# Nanobody variants against a bacterial GIY-YIG nuclease family protein

Target, a GIY-YIG nuclease family protein: MYYTYVLLSESDGKFYTGFTNDLKQRIEQHNKGYVESTNNRIPLKLIYYEACVDRNDALKREKYLRSYHDKQFLYKRLNSYLTG

Starting nanobody, numbered sequentially along the chain: QLQLQESGPGLVKPSETLSLTCTVSGGSIKDRNSLWSWIRQPPGKGLEWIGHILSSGGDYYNPSLENRVTISVDTSKNQFSLKLSSVTAADTAVYYCARLTFNPLGWPSGAYRGQGTLVTVSS

Co-folded model of the target and the binder:
């Protein structure tokens, strides 16, 4: 099982999109400062994930969610979280 | 207890800048566990997130508005503000300031909103 996930940074208020096969372990690694791309942005909160069985489909989804064009998907998908 | 109060003009002319201030009382805007947010609700429509800011100045905006919106914080006045430039009738809405906490799991709404203020864009 592979996961495409979105974290919200408590230090800068911005999203981070990632990919993993072990979601719990990966979020722990982020918050321990072991992930170079986010070690300056901790703490990080998991706010969204998708799961699929194919690794390449999960990686393709990660690239899609990272693109500036597709940020509009996330703000619409997470509207209730963002508006309360 | 925390209270949020929106203030600013209720009427704005097309092409001008909508400017609102949120005054935070009963708590500190410097709270590191909070995102200070602006939200709006056009007549007959759902809530739309505009953006949020940390007290440290880190900000993030709705991509559909980011070219026209600025959110800022004044920690000395315990306030944060919204500026939305080049407004049209489509920007008519009830505007809310809000605090979103980083622990939304188990919370019904995830945000604590003010009462809201109607801003009408009209000639």
């Amino acid at each position: 099982m592979y996961y495409t996930y979105v974290l919200l940074s408590e230090s800068d208020g911005k999203f981070y999109t990632g990919f993993t096969n072990d979601l719990k372990q990966r979020i722990e690694q982020h918050n321990k400062g072991y992930v170079e791309s986010t070690n300056n942005r901790i703490p990080l909160k998991l706010i969204y994930y998708e799961a699929c069985v194919d690794r390449n489909d999960a990686l393709k989804r990660e690239k899609y969610l990272r693109s500036y064009h597709d940020k509009q998907f996330l703000y619409k998908r997470l509207n209730s979280y963002l508006t309360g | 207890q925390l209270q949020l109060q929106e203030s600013g003009p209720g009427l704005v002319k097309p092409s001008e800048t909508l400017s609102l201030t949120c005054t935070v009382s009963g708590g500190s805007i410097k709270d590191r566990n909070s995102l200070w947010s602006w939200i709006r609700q056009p007549p007959g429509k759902g809530l739309e997130w505009i953006g949020h800011i940390l007290s440290s100045g880190g900000d993030y905006y709705n991509p559909s508005l980011e070219n026209r919106v600025t959110i800022s914080v004044d920690t000395s006045k315990n306030q944060f503000s919204l500026k939305l430039s080049s407004v049209t009738a489509a920007d008519t809405a009830v505007y809310y300031c809000a605090r979103l906490t980083f622990n939304p799991l188990g919370w019904p709404s995830g945000a604590y909103r003010g009462q809201g203020t109607l801003v009408t864009v009209s000639s």

The structures and binding effects described here may be plausible, but all are computed and none is measured.

## Across the CDR loops

Let's talk about p.Asp59Ser/p.Ala111Gly. The pair leaves predicted binding about where it starts. It removes a negative charge from the binder's CDR2 and a methyl group from CDR3. Neither version can be placed reliably on the target, and the starting nanobody remains the working design.

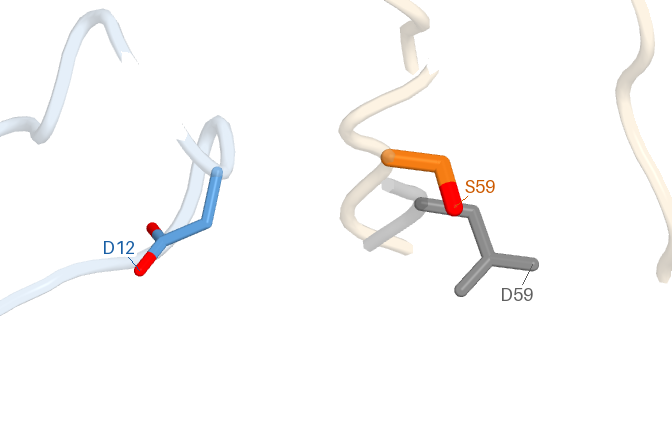
The p.Asp59Ser site with target Asp12, showing the old side chain in gray, the new one in orange and the target in blue. Here and below, any dashes link polar atoms that lie close in one sampled model; the text goes by what most predictions agree on, which may be fewer bonds.

Next comes p.Pro104Ser. Predicted call: reduces binding. Serine replaces a rigid CDR3 proline and may loosen the loop, though there is no trustworthy model of either complex to check this against. Proline stays.

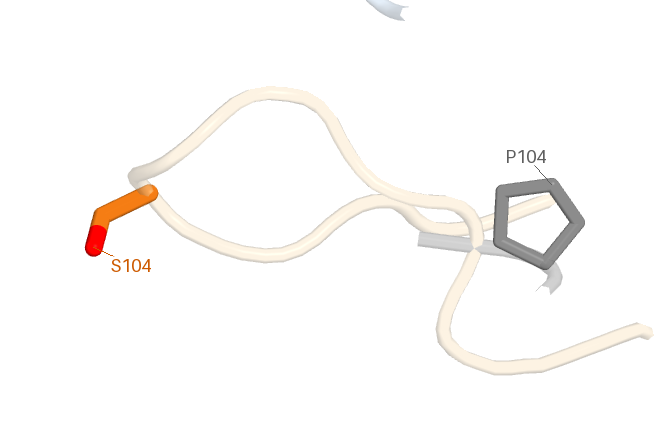
The p.Pro104Ser site, with the old binder laid onto the new pose.

Predicted effect of p.Asn33Arg/p.Leu54Tyr on target engagement: reduced relative to the working design. CDR1 gains a long, positive side chain and CDR2 an aromatic ring. The binding mode remains uncertain, and neither mutation can be blamed alone. Both are dropped.

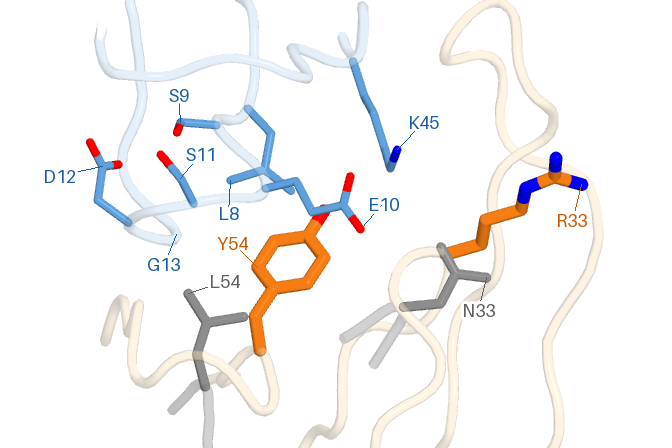
The p.Asn33Arg/p.Leu54Tyr sites with target Leu8 through Gly13 and Lys45.

Let's turn to p.Ser109Tyr. It makes no real difference to expected binding. The ring offers more surface for packing in CDR3, but the nanobody still finds no convincing position on the target, so serine is retained.

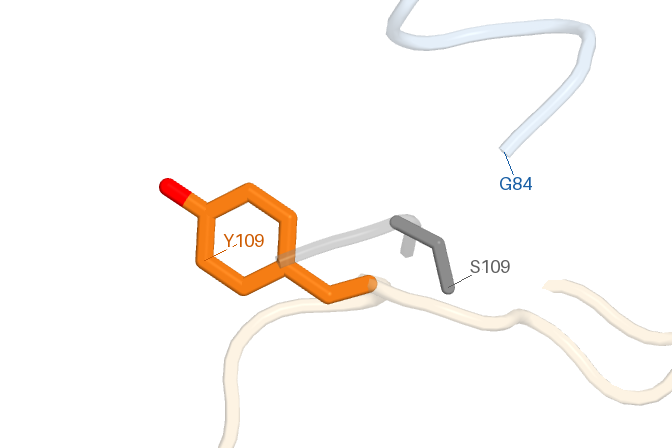
The p.Ser109Tyr site with target Gly84.

This round looks at p.Pro104Ile. Predicted call: weakens binding. The pose is unresolved before and after. Since polar serine and hydrophobic isoleucine both fall short, proline's constraint on the CDR3 backbone may be what matters here. It stays again.

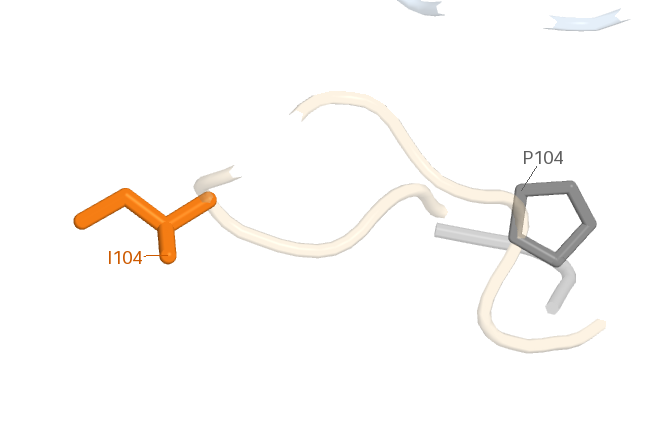
The p.Pro104Ile site, with the old binder superimposed on the new pose.

Computed effect of p.Trp107Arg on target engagement: greatly improved. With a flexible, positive side chain replacing the bulky CDR3 indole, the nanobody now takes a credible pose. Arg107 only grazes target Gly84, which hardly explains so large a gain. Attraction to the end of the modelled target chain is one possibility, and relief from an awkward tryptophan is another. This variant becomes the working design.

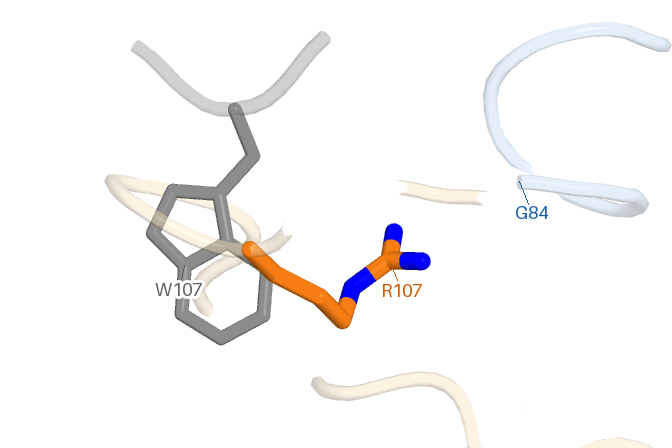
The p.Trp107Arg site with target Gly84, the old binder laid onto the new pose.

## CDR2 and the target loop around Asp12

Let's talk about p.Leu54Gln/p.Arg107Ser. The pair is predicted to hurt binding severely. Beforehand, binder Leu54 rests against target Ser11, Asp12 and Gly13, while binder Arg107 brushes target Gly84. Afterwards, no reliable pose remains. A hydrophobic side chain and a positive charge disappear together, so their shares of the loss cannot be separated. Neither mutation is kept.

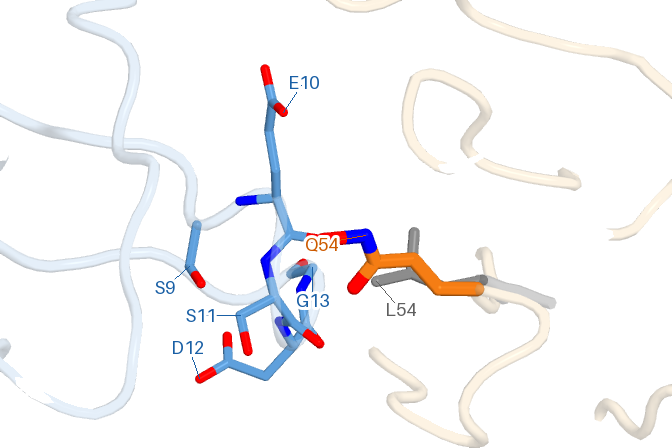
The p.Leu54Gln site with target Ser9 through Gly13.

Next is p.Tyr61Asp. Predicted call: sharply reduces binding. Binder Tyr61 has no lasting contact with the target, yet the pose becomes uncertain with aspartate in its place. The ring may support the nanobody's own structure around CDR2, or the added charge may be unwelcome. Tyrosine stays.

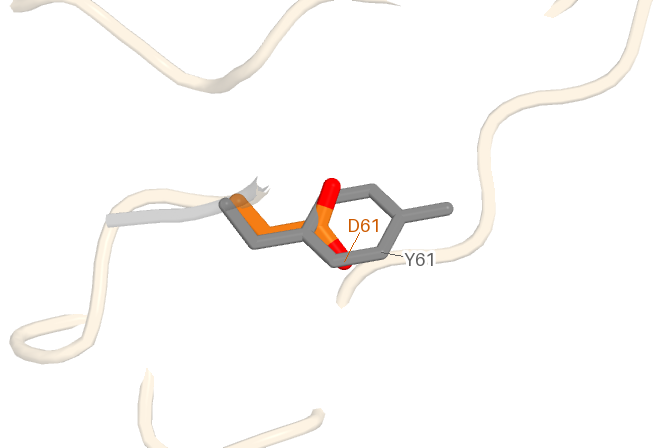
The p.Tyr61Asp site on the binder.

Modelled effect of p.Leu54Val on target engagement: comparable to the working design. Leucine spans target Ser11, Asp12 and Gly13, whereas the shorter valine reaches only Asp12. Binder Ser56 gains a hydrogen bond to the backbone of target Ser11, while the backbone of binder Phe102 loses one to target Tyr81. These shifts may roughly cancel, and leucine is retained.

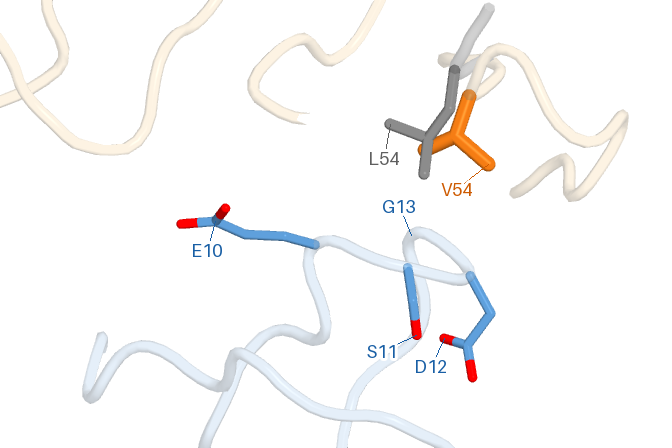
The p.Leu54Val site with target Glu10 through Gly13.

Let's consider p.Gly58Asn/p.Ala111Gly. The pair helps predicted binding. Binder Gly58 only skims target Asp12, while asparagine supplies a side chain that settles against it. Position 111 in CDR3 makes no sustained target contact in either form. The added packing is a plausible cause, but neither mutation is tested alone, and a more flexible CDR3 could also contribute. Both enter the working design.

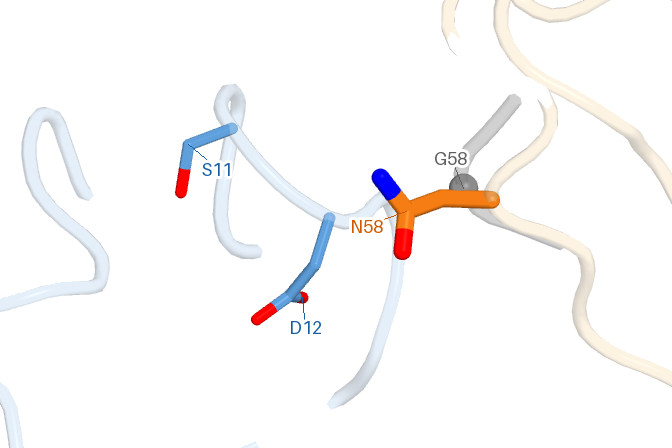
The p.Gly58Asn site with target Ser11 and Asp12.

This round looks at p.Leu54Tyr on its own. Predicted call: greatly reduces binding. Leucine lies against target Asp12 and Gly13, and with tyrosine the nanobody can no longer be placed with confidence. The ring is probably too large for a position so close to the target loop. The mutation is dropped.

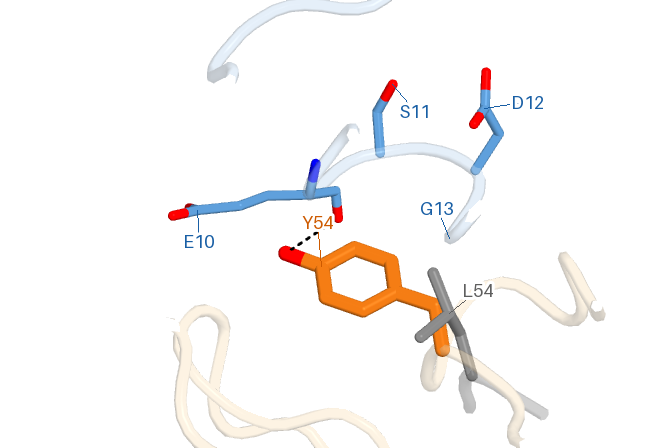
The p.Leu54Tyr site with target Glu10 through Gly13.

Predicted effect of p.Leu54Thr on target engagement: far below the working design. Packing against target Asp12 and Gly13 fades to glancing contact with those residues and Ser11. Binder Leu100 also loses its contacts with target Thr83 and Gly84. Threonine is close in size to valine, which is tolerated in an earlier working design, so its polar hydroxyl is the likelier problem. Leucine stays.

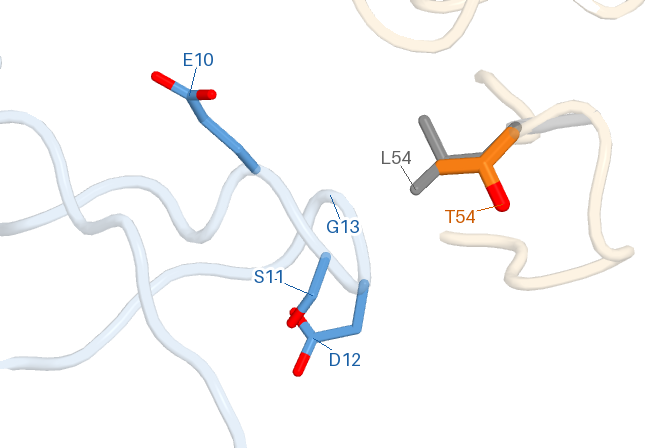
The p.Leu54Thr site with target Glu10 through Gly13.

## The loops facing target Leu8, Ser11, Lys45 and Tyr81

Let's talk about p.Phe102Ala. It leaves computed binding essentially unchanged. In CDR3, phenylalanine sits against target Leu8 and Glu10. Alanine keeps both contacts, adds target Lys45 and makes a backbone hydrogen bond to target Tyr81. Elsewhere, binder Leu54 and Pro63 pick up target Ser11 and Gln72, respectively. The ring appears dispensable, perhaps because small adjustments compensate, but the working design keeps it.

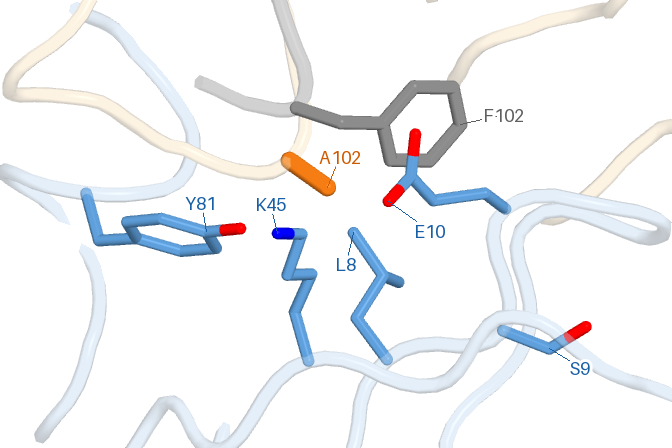
The p.Phe102Ala site with target Leu8, Ser9, Glu10, Lys45 and Tyr81.

Next comes p.Asn103Pro. Predicted call: reduces binding. Asparagine makes only fleeting contact with target Lys45. Proline leans on target Tyr81 instead, and binder Pro63 gains target Tyr68 and Gln72. These added contacts do not explain the loss, although a second proline beside binder Pro104 may strain CDR3. The mutation is set aside.

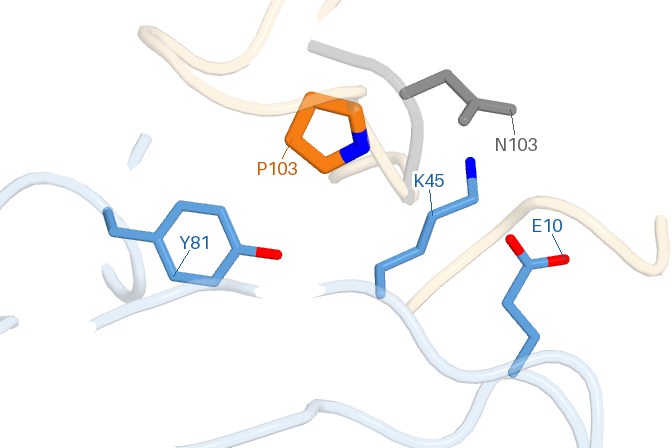
The p.Asn103Pro site with target Glu10, Lys45 and Tyr81.

Expected effect of p.Ser56Val on target engagement: reduced relative to the working design. The CDR2 serine lightly touches target Ser11, whereas valine holds no consistent contact. A small hydroxyl side chain probably suits this polar edge better than a branched hydrocarbon does, and serine is retained.

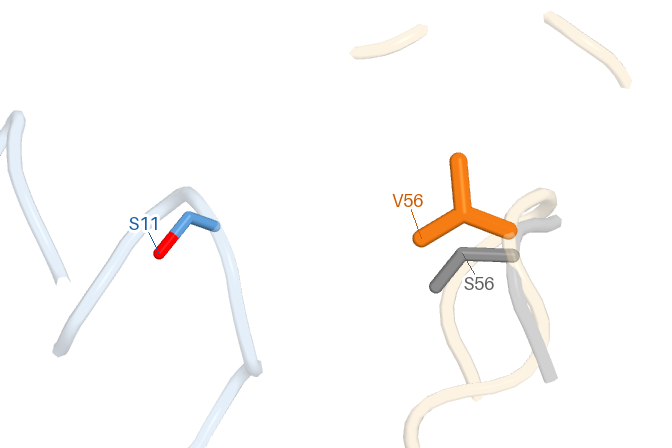
The p.Ser56Val site with target Ser11.

Let's turn to p.Leu35Gln. It is predicted to hurt binding badly. Both side chains at this CDR1 position only graze target Leu8, so the contacts give no explanation. Leucine may help hold the binder's loops together through hydrophobic packing that a polar amide cannot supply. It stays in place.

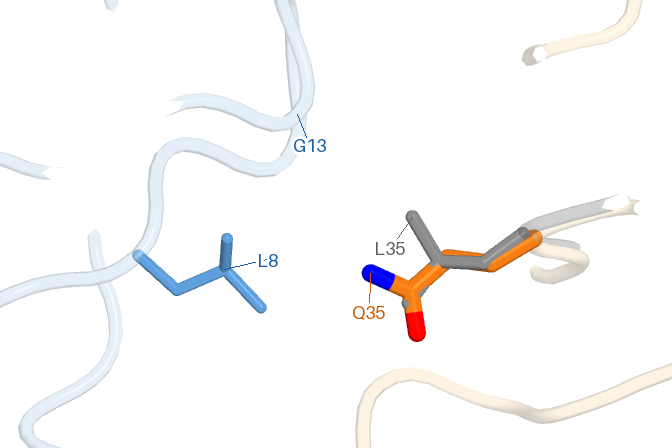
The p.Leu35Gln site with target Leu8 and Gly13.

This round looks at p.Asn103Ser. Predicted call: does little to binding. Serine brushes target Lys45 just as asparagine does. Taken with the proline result, this suggests that backbone freedom matters more here than the exact polar side chain. Asparagine is kept.

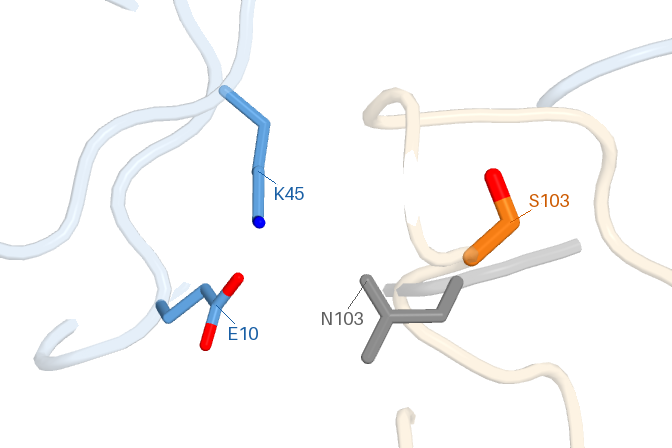
The p.Asn103Ser site with target Glu10 and Lys45.

Computed effect of p.Thr101Asp on target engagement: improved relative to the working design. The CDR3 threonine has no persistent target contact, and aspartate only just reaches target Tyr81. That is too little to account for the gain. The carboxylate may steady the loop or favor positive charges on the target from a distance. It joins the working design.

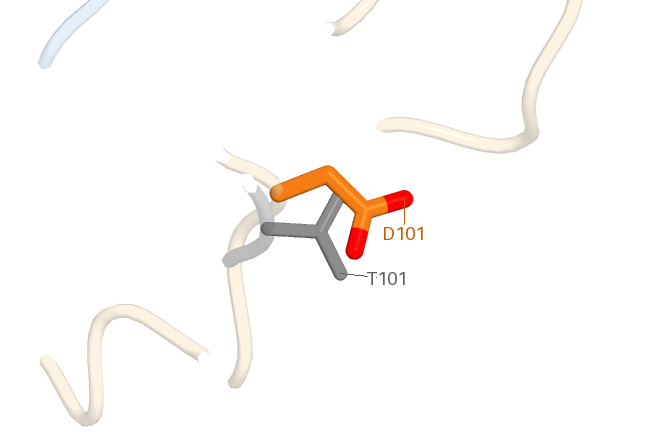
The p.Thr101Asp site on the binder.

Let's talk about p.Asn33His/p.His52Trp. The pair greatly weakens predicted binding. In CDR1, Asn33 hydrogen-bonds to the backbone of target Glu10, and histidine still bonds to that residue. In CDR2, tryptophan preserves the bond from His52 to the backbone of target Gly13 and adds packing against target Leu8 and Leu82. However, binder Leu100 trades target Gly84 for Leu82, and binder Phe102 loses its backbone bond to target Tyr81. The larger ring may displace CDR3, but either mutation could be responsible. Both are dropped.

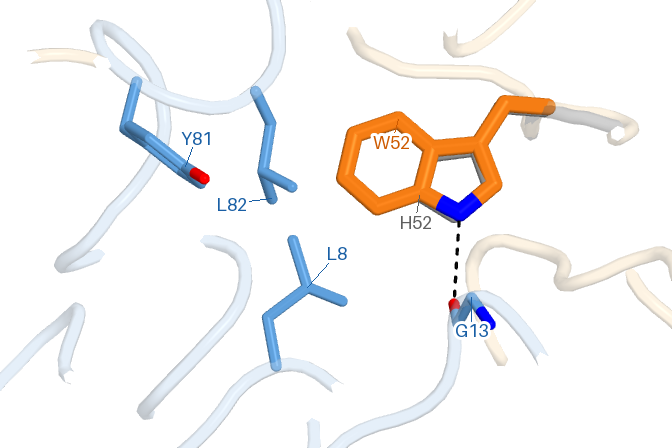
The p.His52Trp site with target Leu8, Gly13, Tyr81 and Leu82.

## The whole interface

The best design overall carries p.Gly58Asn/p.Thr101Asp/p.Trp107Arg/p.Ala111Gly. Its predicted binding is far better than that of the starting nanobody, and its interface is modelled with moderate confidence.

Final sequence: QLQLQESGPGLVKPSETLSLTCTVSGGSIKDRNSLWSWIRQPPGKGLEWIGHILSSGNDYYNPSLENRVTISVDTSKNQFSLKLSSVTAADTAVYYCARLDFNPLGRPSGGYRGQGTLVTVSS

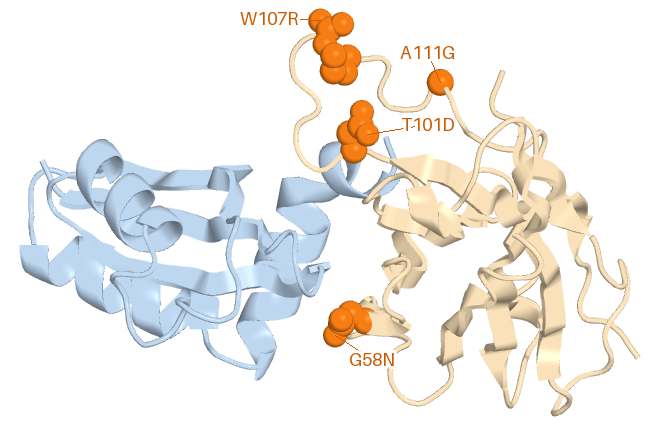
The final complex, with the target pale blue, the binder pale orange and the side chains that differ from the start as orange spheres.

The predictions favor a binder that covers two areas of the target. The first is the stretch of strand and loop from Leu8 to Phe15. Here binder Asn33 and His52 supply polar groups that hydrogen-bond to the backbones of target Glu10 and Gly13, respectively. Binder Leu54 and Asn58 meet the loop around target Asp12, and the aromatic binder Tyr60 lies along target Gly13, Lys14 and Phe15.

The second is the target's mostly helical end, from Lys71 to Gly84, which is met largely by nonpolar side chains. In the binder framework, Ile39 and Leu47 cover target Thr83, Trp49 covers target Tyr75 and Leu82, and Pro63 meets target Lys71 and Tyr75. Hydrogen bonds link the binder's Leu47 backbone to target Asn79, and binder Arg113 to the backbone of target Thr83 and Gly84. These framework positions are never varied, so their roles rest on the model alone. From CDR3, Leu100 contacts target Thr83 and Gly84, Pro104 contacts target Tyr81, and Phe102 bridges the two areas, though alanine serves about as well.

On the binder, the predictions favor arginine over tryptophan at 107, a modest aliphatic side chain at 54, serine at 56, aspartate at 101, proline at 104, and Asn58 together with Gly111. They also favor keeping Leu35 and Tyr61, even though these have little or no direct contact with the target. They argue against a polar or bulky aromatic residue at 54, valine at 56, proline at 103, and the combination of histidine at 33 with tryptophan at 52.